User: The target is an HTH tetR-type domain-containing protein from Mycobacteriaceae: MPNDDWLVGGDRRRAAADRIYDAATDLIAHEGINQLDIDRLATLVHCSRATVYRYVGGKNDIRNVVVKRAAARIADSVRSAVENLSGRERVVAAIILSVQRIRADPLGQLMISSIHGGTQEVAWLADSPLLAGVASDLTGLAGGDPHAARWVVRVVLSLMYWPAESEDVERLMVEKFVAPVFAE

The starting minibinder is: DDEDEEELKEEIEDLLEDFKNYYDDFKKEAEDSGSSSAEDAAADAFTFAFVVYIFLFMYYLFLSKNR

Predicted structure:
Amino acid sequence: MPNDDWLVGGDRRRAAADRIYDAATDLIAHEGINQLDIDRLATLVHCSRATVYRYVGGKNDIRNVVVKRAAARIADSVRSAVENLSGRERVVAAIILSVQRIRADPLGQLMISSIHGGTQEVAWLADSPLLAGVASDLTGLAGGDPHAARWVVRVVLSLMYWPAESEDVERLMVEKFVAPVFAE
Amino acid sequence: DDEDEEELKEEIEDLLEDFKNYYDDFKKEAEDSGSSSAEDAAADAFTFAFVVYIFLFMYYLFLSKNR
């Protein structure tokens, strides 16, 4: 094939890894995290256990990459959807769409449905210096105030687990009570 | 237990750092090229970090319930 030489070996390995990650995504999303194992994955993609380990690693490595890919995929789709907006409007629309796109994602649905009923110490995650640092890097949008980022994160998490009556109501809540933390 | 919770917390923090480093690199490349306004770049960086952070927050809670 004239174009087979166009692909470097890294591209073929990346494509093979992507097939494995896609299969793992389907397995986790539809059957749950406990159904991810290397033998099942190798069978699903028609390769050996050794090949799975060589391209993508072990179970925990695969799971973390699958979640990372899903987060990036959702983030990219939101950015594309708001690319014609600017300033505060772009950020507010991104927040609203992020909620909707996470809920629509099979991994998002799995994670939302599994949180029911527990008490968790999550203050460390919502108050993470990493989140505050990333929010500071957005200085033109939020004035670098880490309280703004914490507020926005906590509101969106509450909407994930306790939705408003409709998307219209959620948009109104975000526009009225969240958007003011951003410059405009 | 507390030891498992600390290991999970460290895993999530490592993932958050990977994403922050990836986005810092993307932001630097956009600034060097001059292809987007600073405001647009900041909004895109915020969107990426926001979605990632929410998703990984949910992943942490999911793993805490299912470990």

Where do they meet?

Model: Binder helix 2 lies along a largely hydrophobic site between target helices, including I102, M111 and L157. Helix 1 reaches the target's K68, W124 and L130. All structures and outcomes here are computed, not measured. Swapped residues belong to the binder, and their contact partners to the target.

User: What do E11V, Y23F, A49G and Y53W do together?

Model: E11 salt-bridges R63, Y23 has no steady partner, A49 grazes V134, and Y53 hydrogen-bonds to L125's backbone. Predicted binding is about unchanged, so the starting design stays. W53 keeps that bond and F23 meets L130 and G133, perhaps offsetting the lost salt bridge.

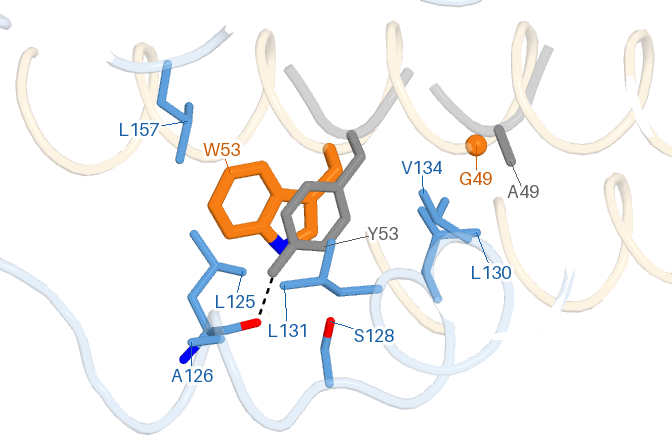
Y53W and A49G near target L125 and V134, with old side chains gray, new ones orange and target residues blue. Here and below, any dashes link polar atoms that lie close in one sampled model; the text counts only contacts that most of the models share.

User: And K20I with Y59D?

Model: K20 touches L130, while Y59 hydrogen-bonds to R63 and N64 and rests against V67 and M111. Predicted affinity is far lower, and no reliable pose emerges. Aspartate probably cannot replace the ring's reach and packing, though neither swap is isolated.

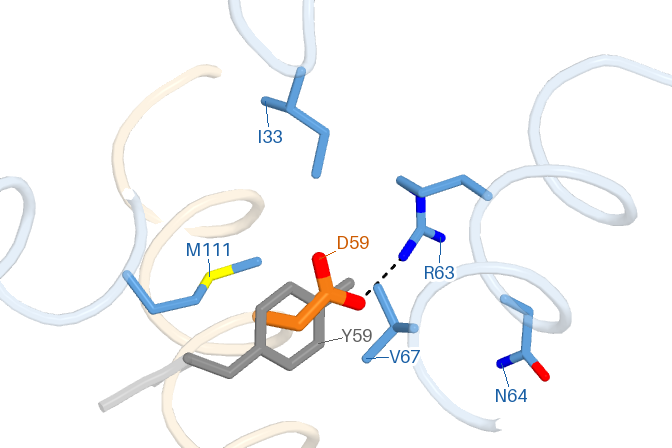
Y59D with target R63, N64, V67 and M111.

User: What about F19S?

Model: F19, on helix 1, leans against K68. The swap is expected to hurt. Serine finds no lasting contact, probably being too short to cover the lysine's hydrocarbon stem.

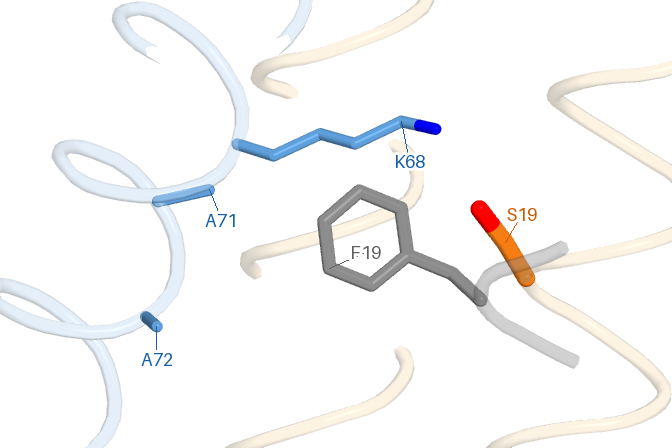
F19S beside target K68, A71 and A72.

User: And F19K?

Model: This replaces the same ring against K68. Predicted binding is far weaker, without a dependable pose. Repulsion between the two lysines is a plausible cause.

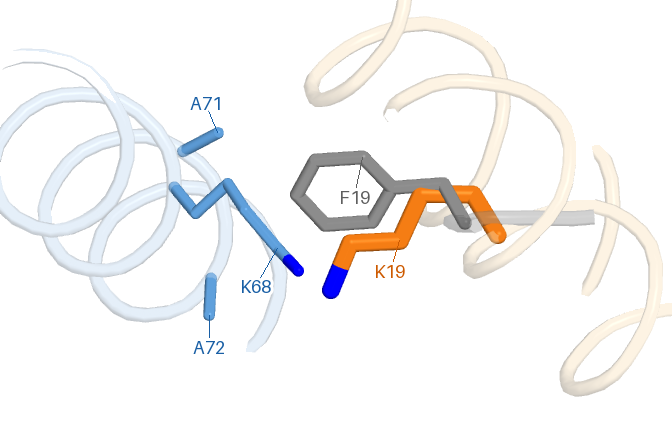
F19K beside target K68, A71 and A72.

User: How does the variant with F50Y, L56M, M58F and F62I fare?

Model: On helix 2, F50 contacts I95 and V152, L56 brushes V67, M58 meets I102 and I112, and F62 covers I33 and L110. The modelled interface deteriorates. M56 gains packing against V67, but the pose shifts, the other three lose those partners, and binder Y53 loses its backbone bond. Added bulk at 50 or 58 may displace the helix.

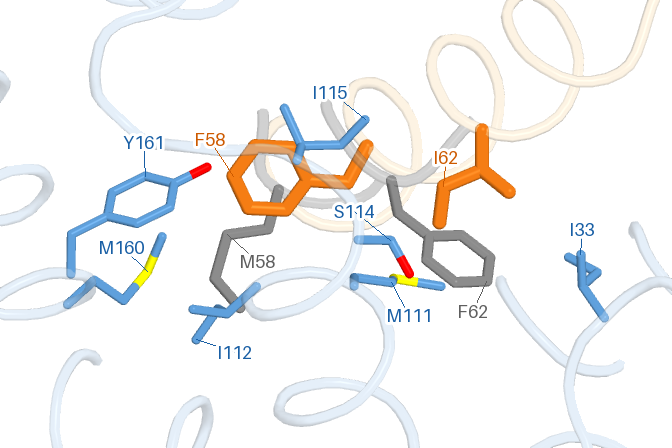
M58F and F62I among target I33, M111, S114 and M160.

User: What does F19M do?

Model: Again the ring against K68 goes. Predicted binding is stronger, making this the best design so far. Methionine keeps the contact, and binder K9 gains a salt bridge to E121. A flexible nonpolar chain may fit the lysine stem better than a ring, while offering coverage that serine lacks and avoiding lysine's charge.

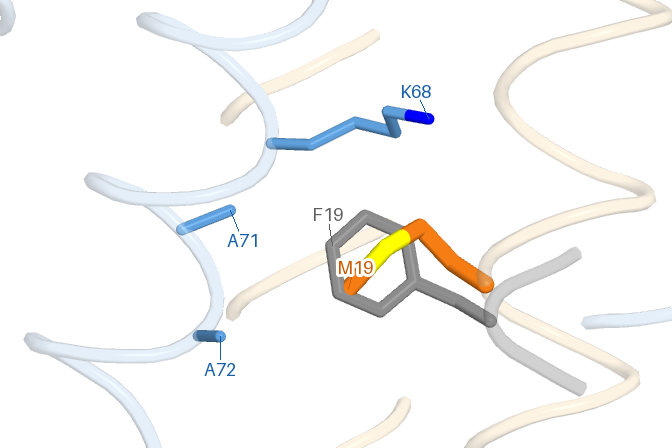
F19M beside target K68, A71 and A72.

User: On that design, what about I12M, Y23S, Y60V and N66Q?

Model: I12 touches W124, Y23 now hydrogen-bonds to D137, Y60 spans V122, W124 and L125, and N66 skims N34. Predicted affinity is similar, and the swaps are dropped. S23 loses contact, but M12 and V60 both retain W124, which may suffice.

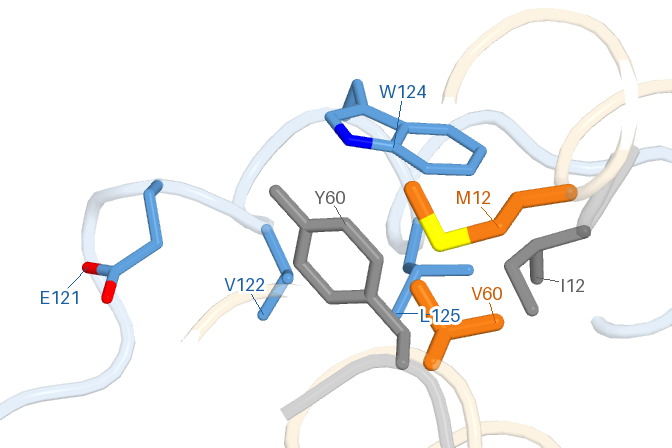
Y60V and I12M around target V122, W124 and L125.

User: And E11Q, A42V, F57V and M58Y?

Model: E11 pairs with R63, A42 grazes D137 and L141, F57 covers V122, L125 and L157, and M58 meets I102, M111 and I112. The combination is expected to reduce affinity. V42 packs more closely, but the salt bridge disappears, V57 keeps only L125, and Y58 trades I102 and M111 for I115 and M160. An aromatic at 58 is again a suspect, though not isolated.

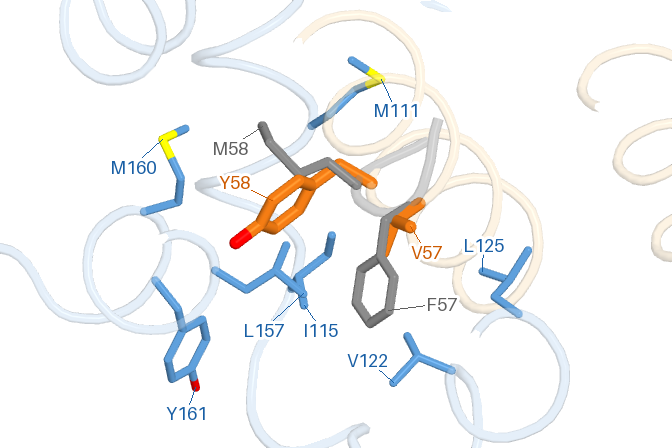
M58Y and F57V near target M111, I115, L125 and L157.

User: What happens with A43I and F50L?

Model: A43 touches R90, and F50 sits among I95, S98, V152, V153 and V156. The modelled interface improves, and both swaps carry forward. I43 adds G87, V91 and L141, while L50 retains the hydrophobic partners. Isoleucine may fill spare room and leucine may fit more easily, but their effects cannot be separated.

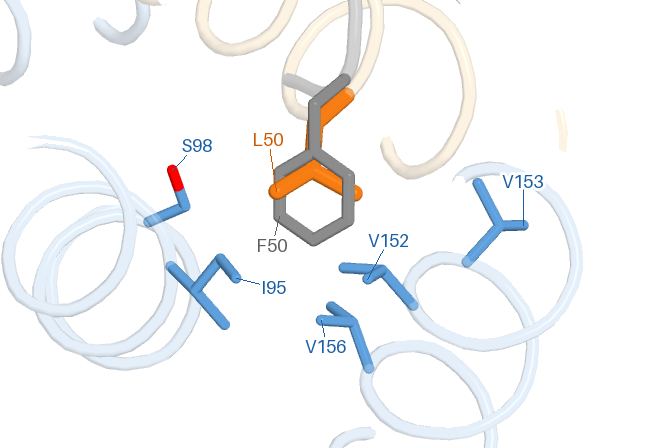
F50L among target I95, V152, V153 and V156.

User: How about D40S with F57E?

Model: D40 salt-bridges R90, and F57 lies against V122, L125 and L157. Predicted binding holds roughly level, so neither is kept. S40 hydrogen-bonds to R90 and E57 to Y161, possibly compensating for the lost charge pair and ring.

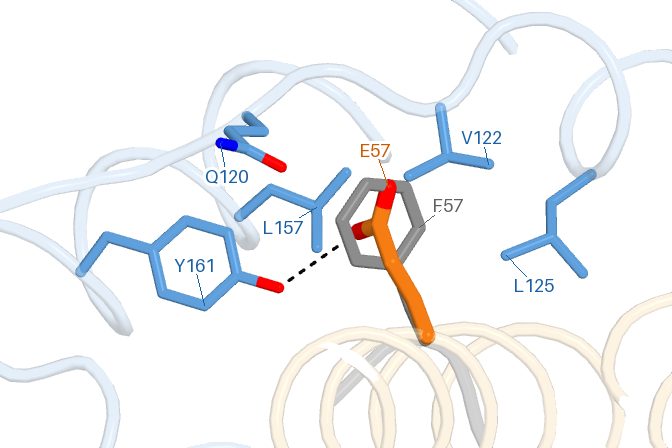
F57E near target L125, L157 and Y161.

User: And I54V?

Model: I54 nestles among I102, V153, V156 and L157. Predicted affinity hardly moves, and isoleucine stays. Valine loses only V153, suggesting that a slightly smaller branched chain fills enough of the space.

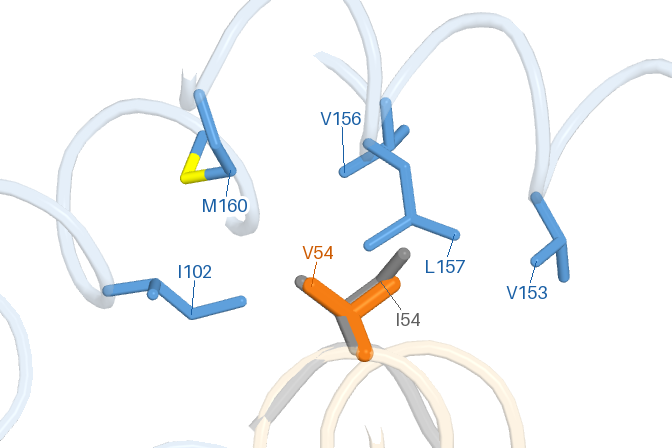
I54V among target I102, V153, V156 and L157.

User: What do E17F and I43T do?

Model: E17 brushes P129, while I43 contacts G87, R90, V91 and L141. The modelled interface is comparable, leaving the best design so far in place. F17 finds no steady partner. Threonine, branched like isoleucine, retains R90 and V91, which may be enough.

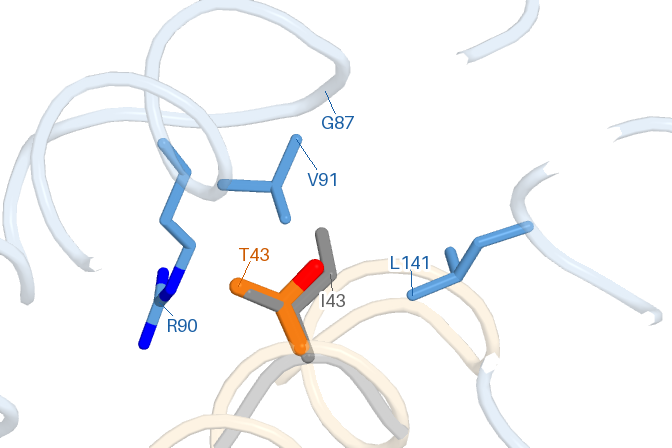
I43T near target G87, R90, V91 and L141.

User: And Y53R with Y59R?

Model: Y53 bonds to L125's backbone and touches L131 and V153; Y59 bonds to R63 and N64. Predicted binding is far weaker, and the binder cannot be placed reliably. Likely causes are a buried charge at 53, repulsion between position 59 and target R63, or both.

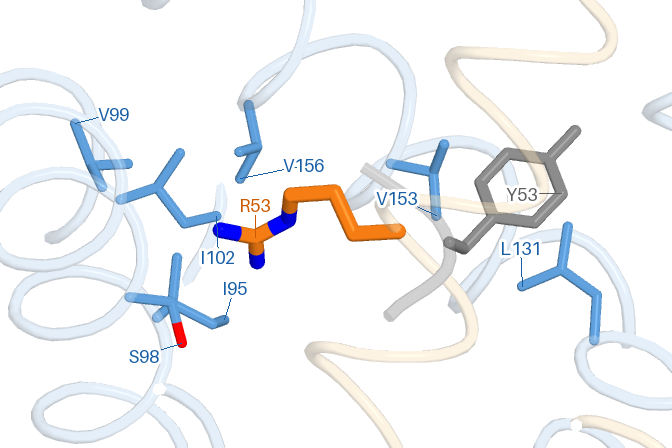
Y53R laid onto the earlier design's pose, near target I95, L131 and V153.

User: What about E5K?

Model: E5, early in helix 1, has no persistent partner. The swap is expected to make little difference and is not kept. Lysine finds none either, probably explaining why charge reversal is tolerated.

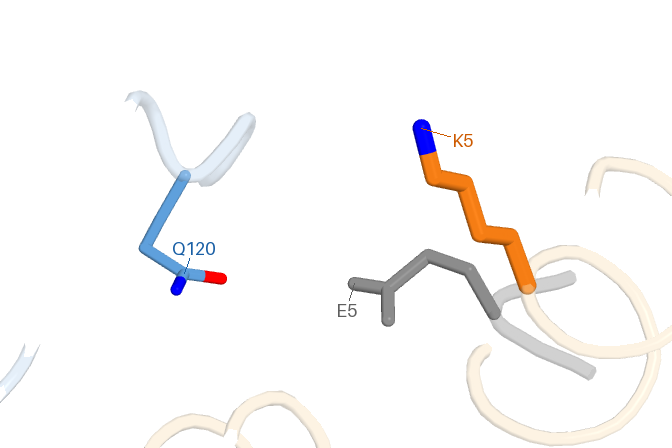
E5K with target Q120.

User: How do L15M, F46G, F57L and K65R fare?

Model: L15 touches N64 and K68, F46 fills a patch including V91, I95 and L138, F57 covers V122, L125 and L157, and K65 skims S114 through H116. Predicted affinity is higher, and all four are kept. M15 adds V67, L57 retains its partners, and R65 hydrogen-bonds to H116 and S114's backbone. G46 loses most contact, but binder A45 and A49 gain D137 and G133, respectively. Removing the ring may let the helix settle closer, though no single swap can be credited.

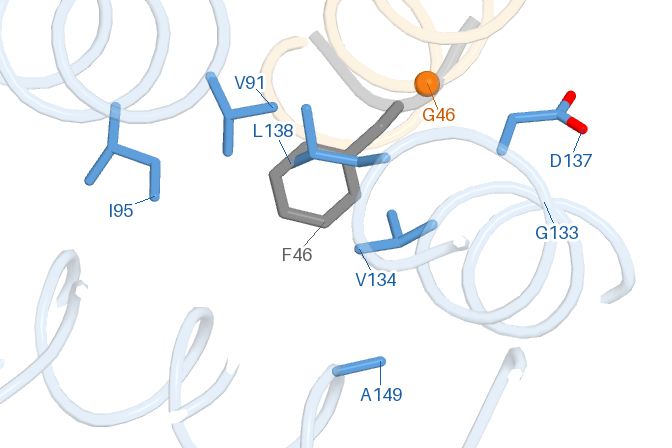
F46G near target V91, I95, V134 and L138.

User: Which design is best overall?

Model: The one carrying L15M, F19M, A43I, F46G, F50L, F57L and K65R. Its interface is confidently modelled, and predicted binding is far stronger than at the start: DDEDEEELKEEIEDMLEDMKNYYDDFKKEAEDSGSSSAEDAAIDAGTFALVVYIFLLMYYLFLSRNR

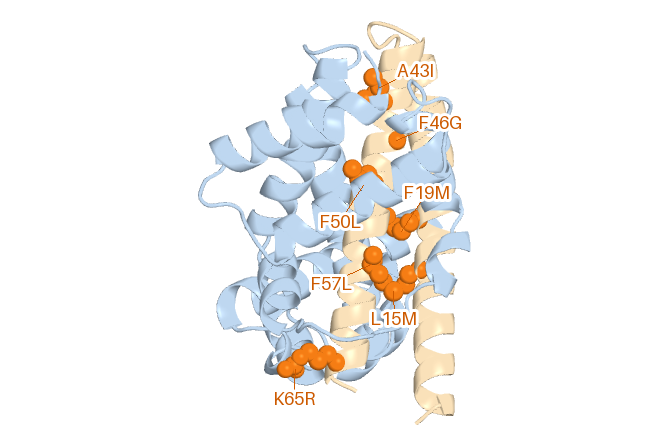
The final complex, with the target pale blue, the binder pale orange and changed side chains as orange spheres.

User: What does this target want from a binder?

Model: The predictions favor a hydrophobic helix 2, with aliphatic side chains at binder positions 43, 50, 54 and 57, methionine at 58, and rings retained at 55 and 62. Position 46 needs no ring. Binder Y53 and Y59 combine packing with hydrogen bonds, and on helix 1, methionine at 19 suits target K68. At the edges, binder D40 and D44 pair with target R90, while binder R65 bonds to target S114 and H116.

They disfavor serine or lysine at 19. On evidence from combined swaps only, they also argue against aromatics at 58 and charges at 53 or 59.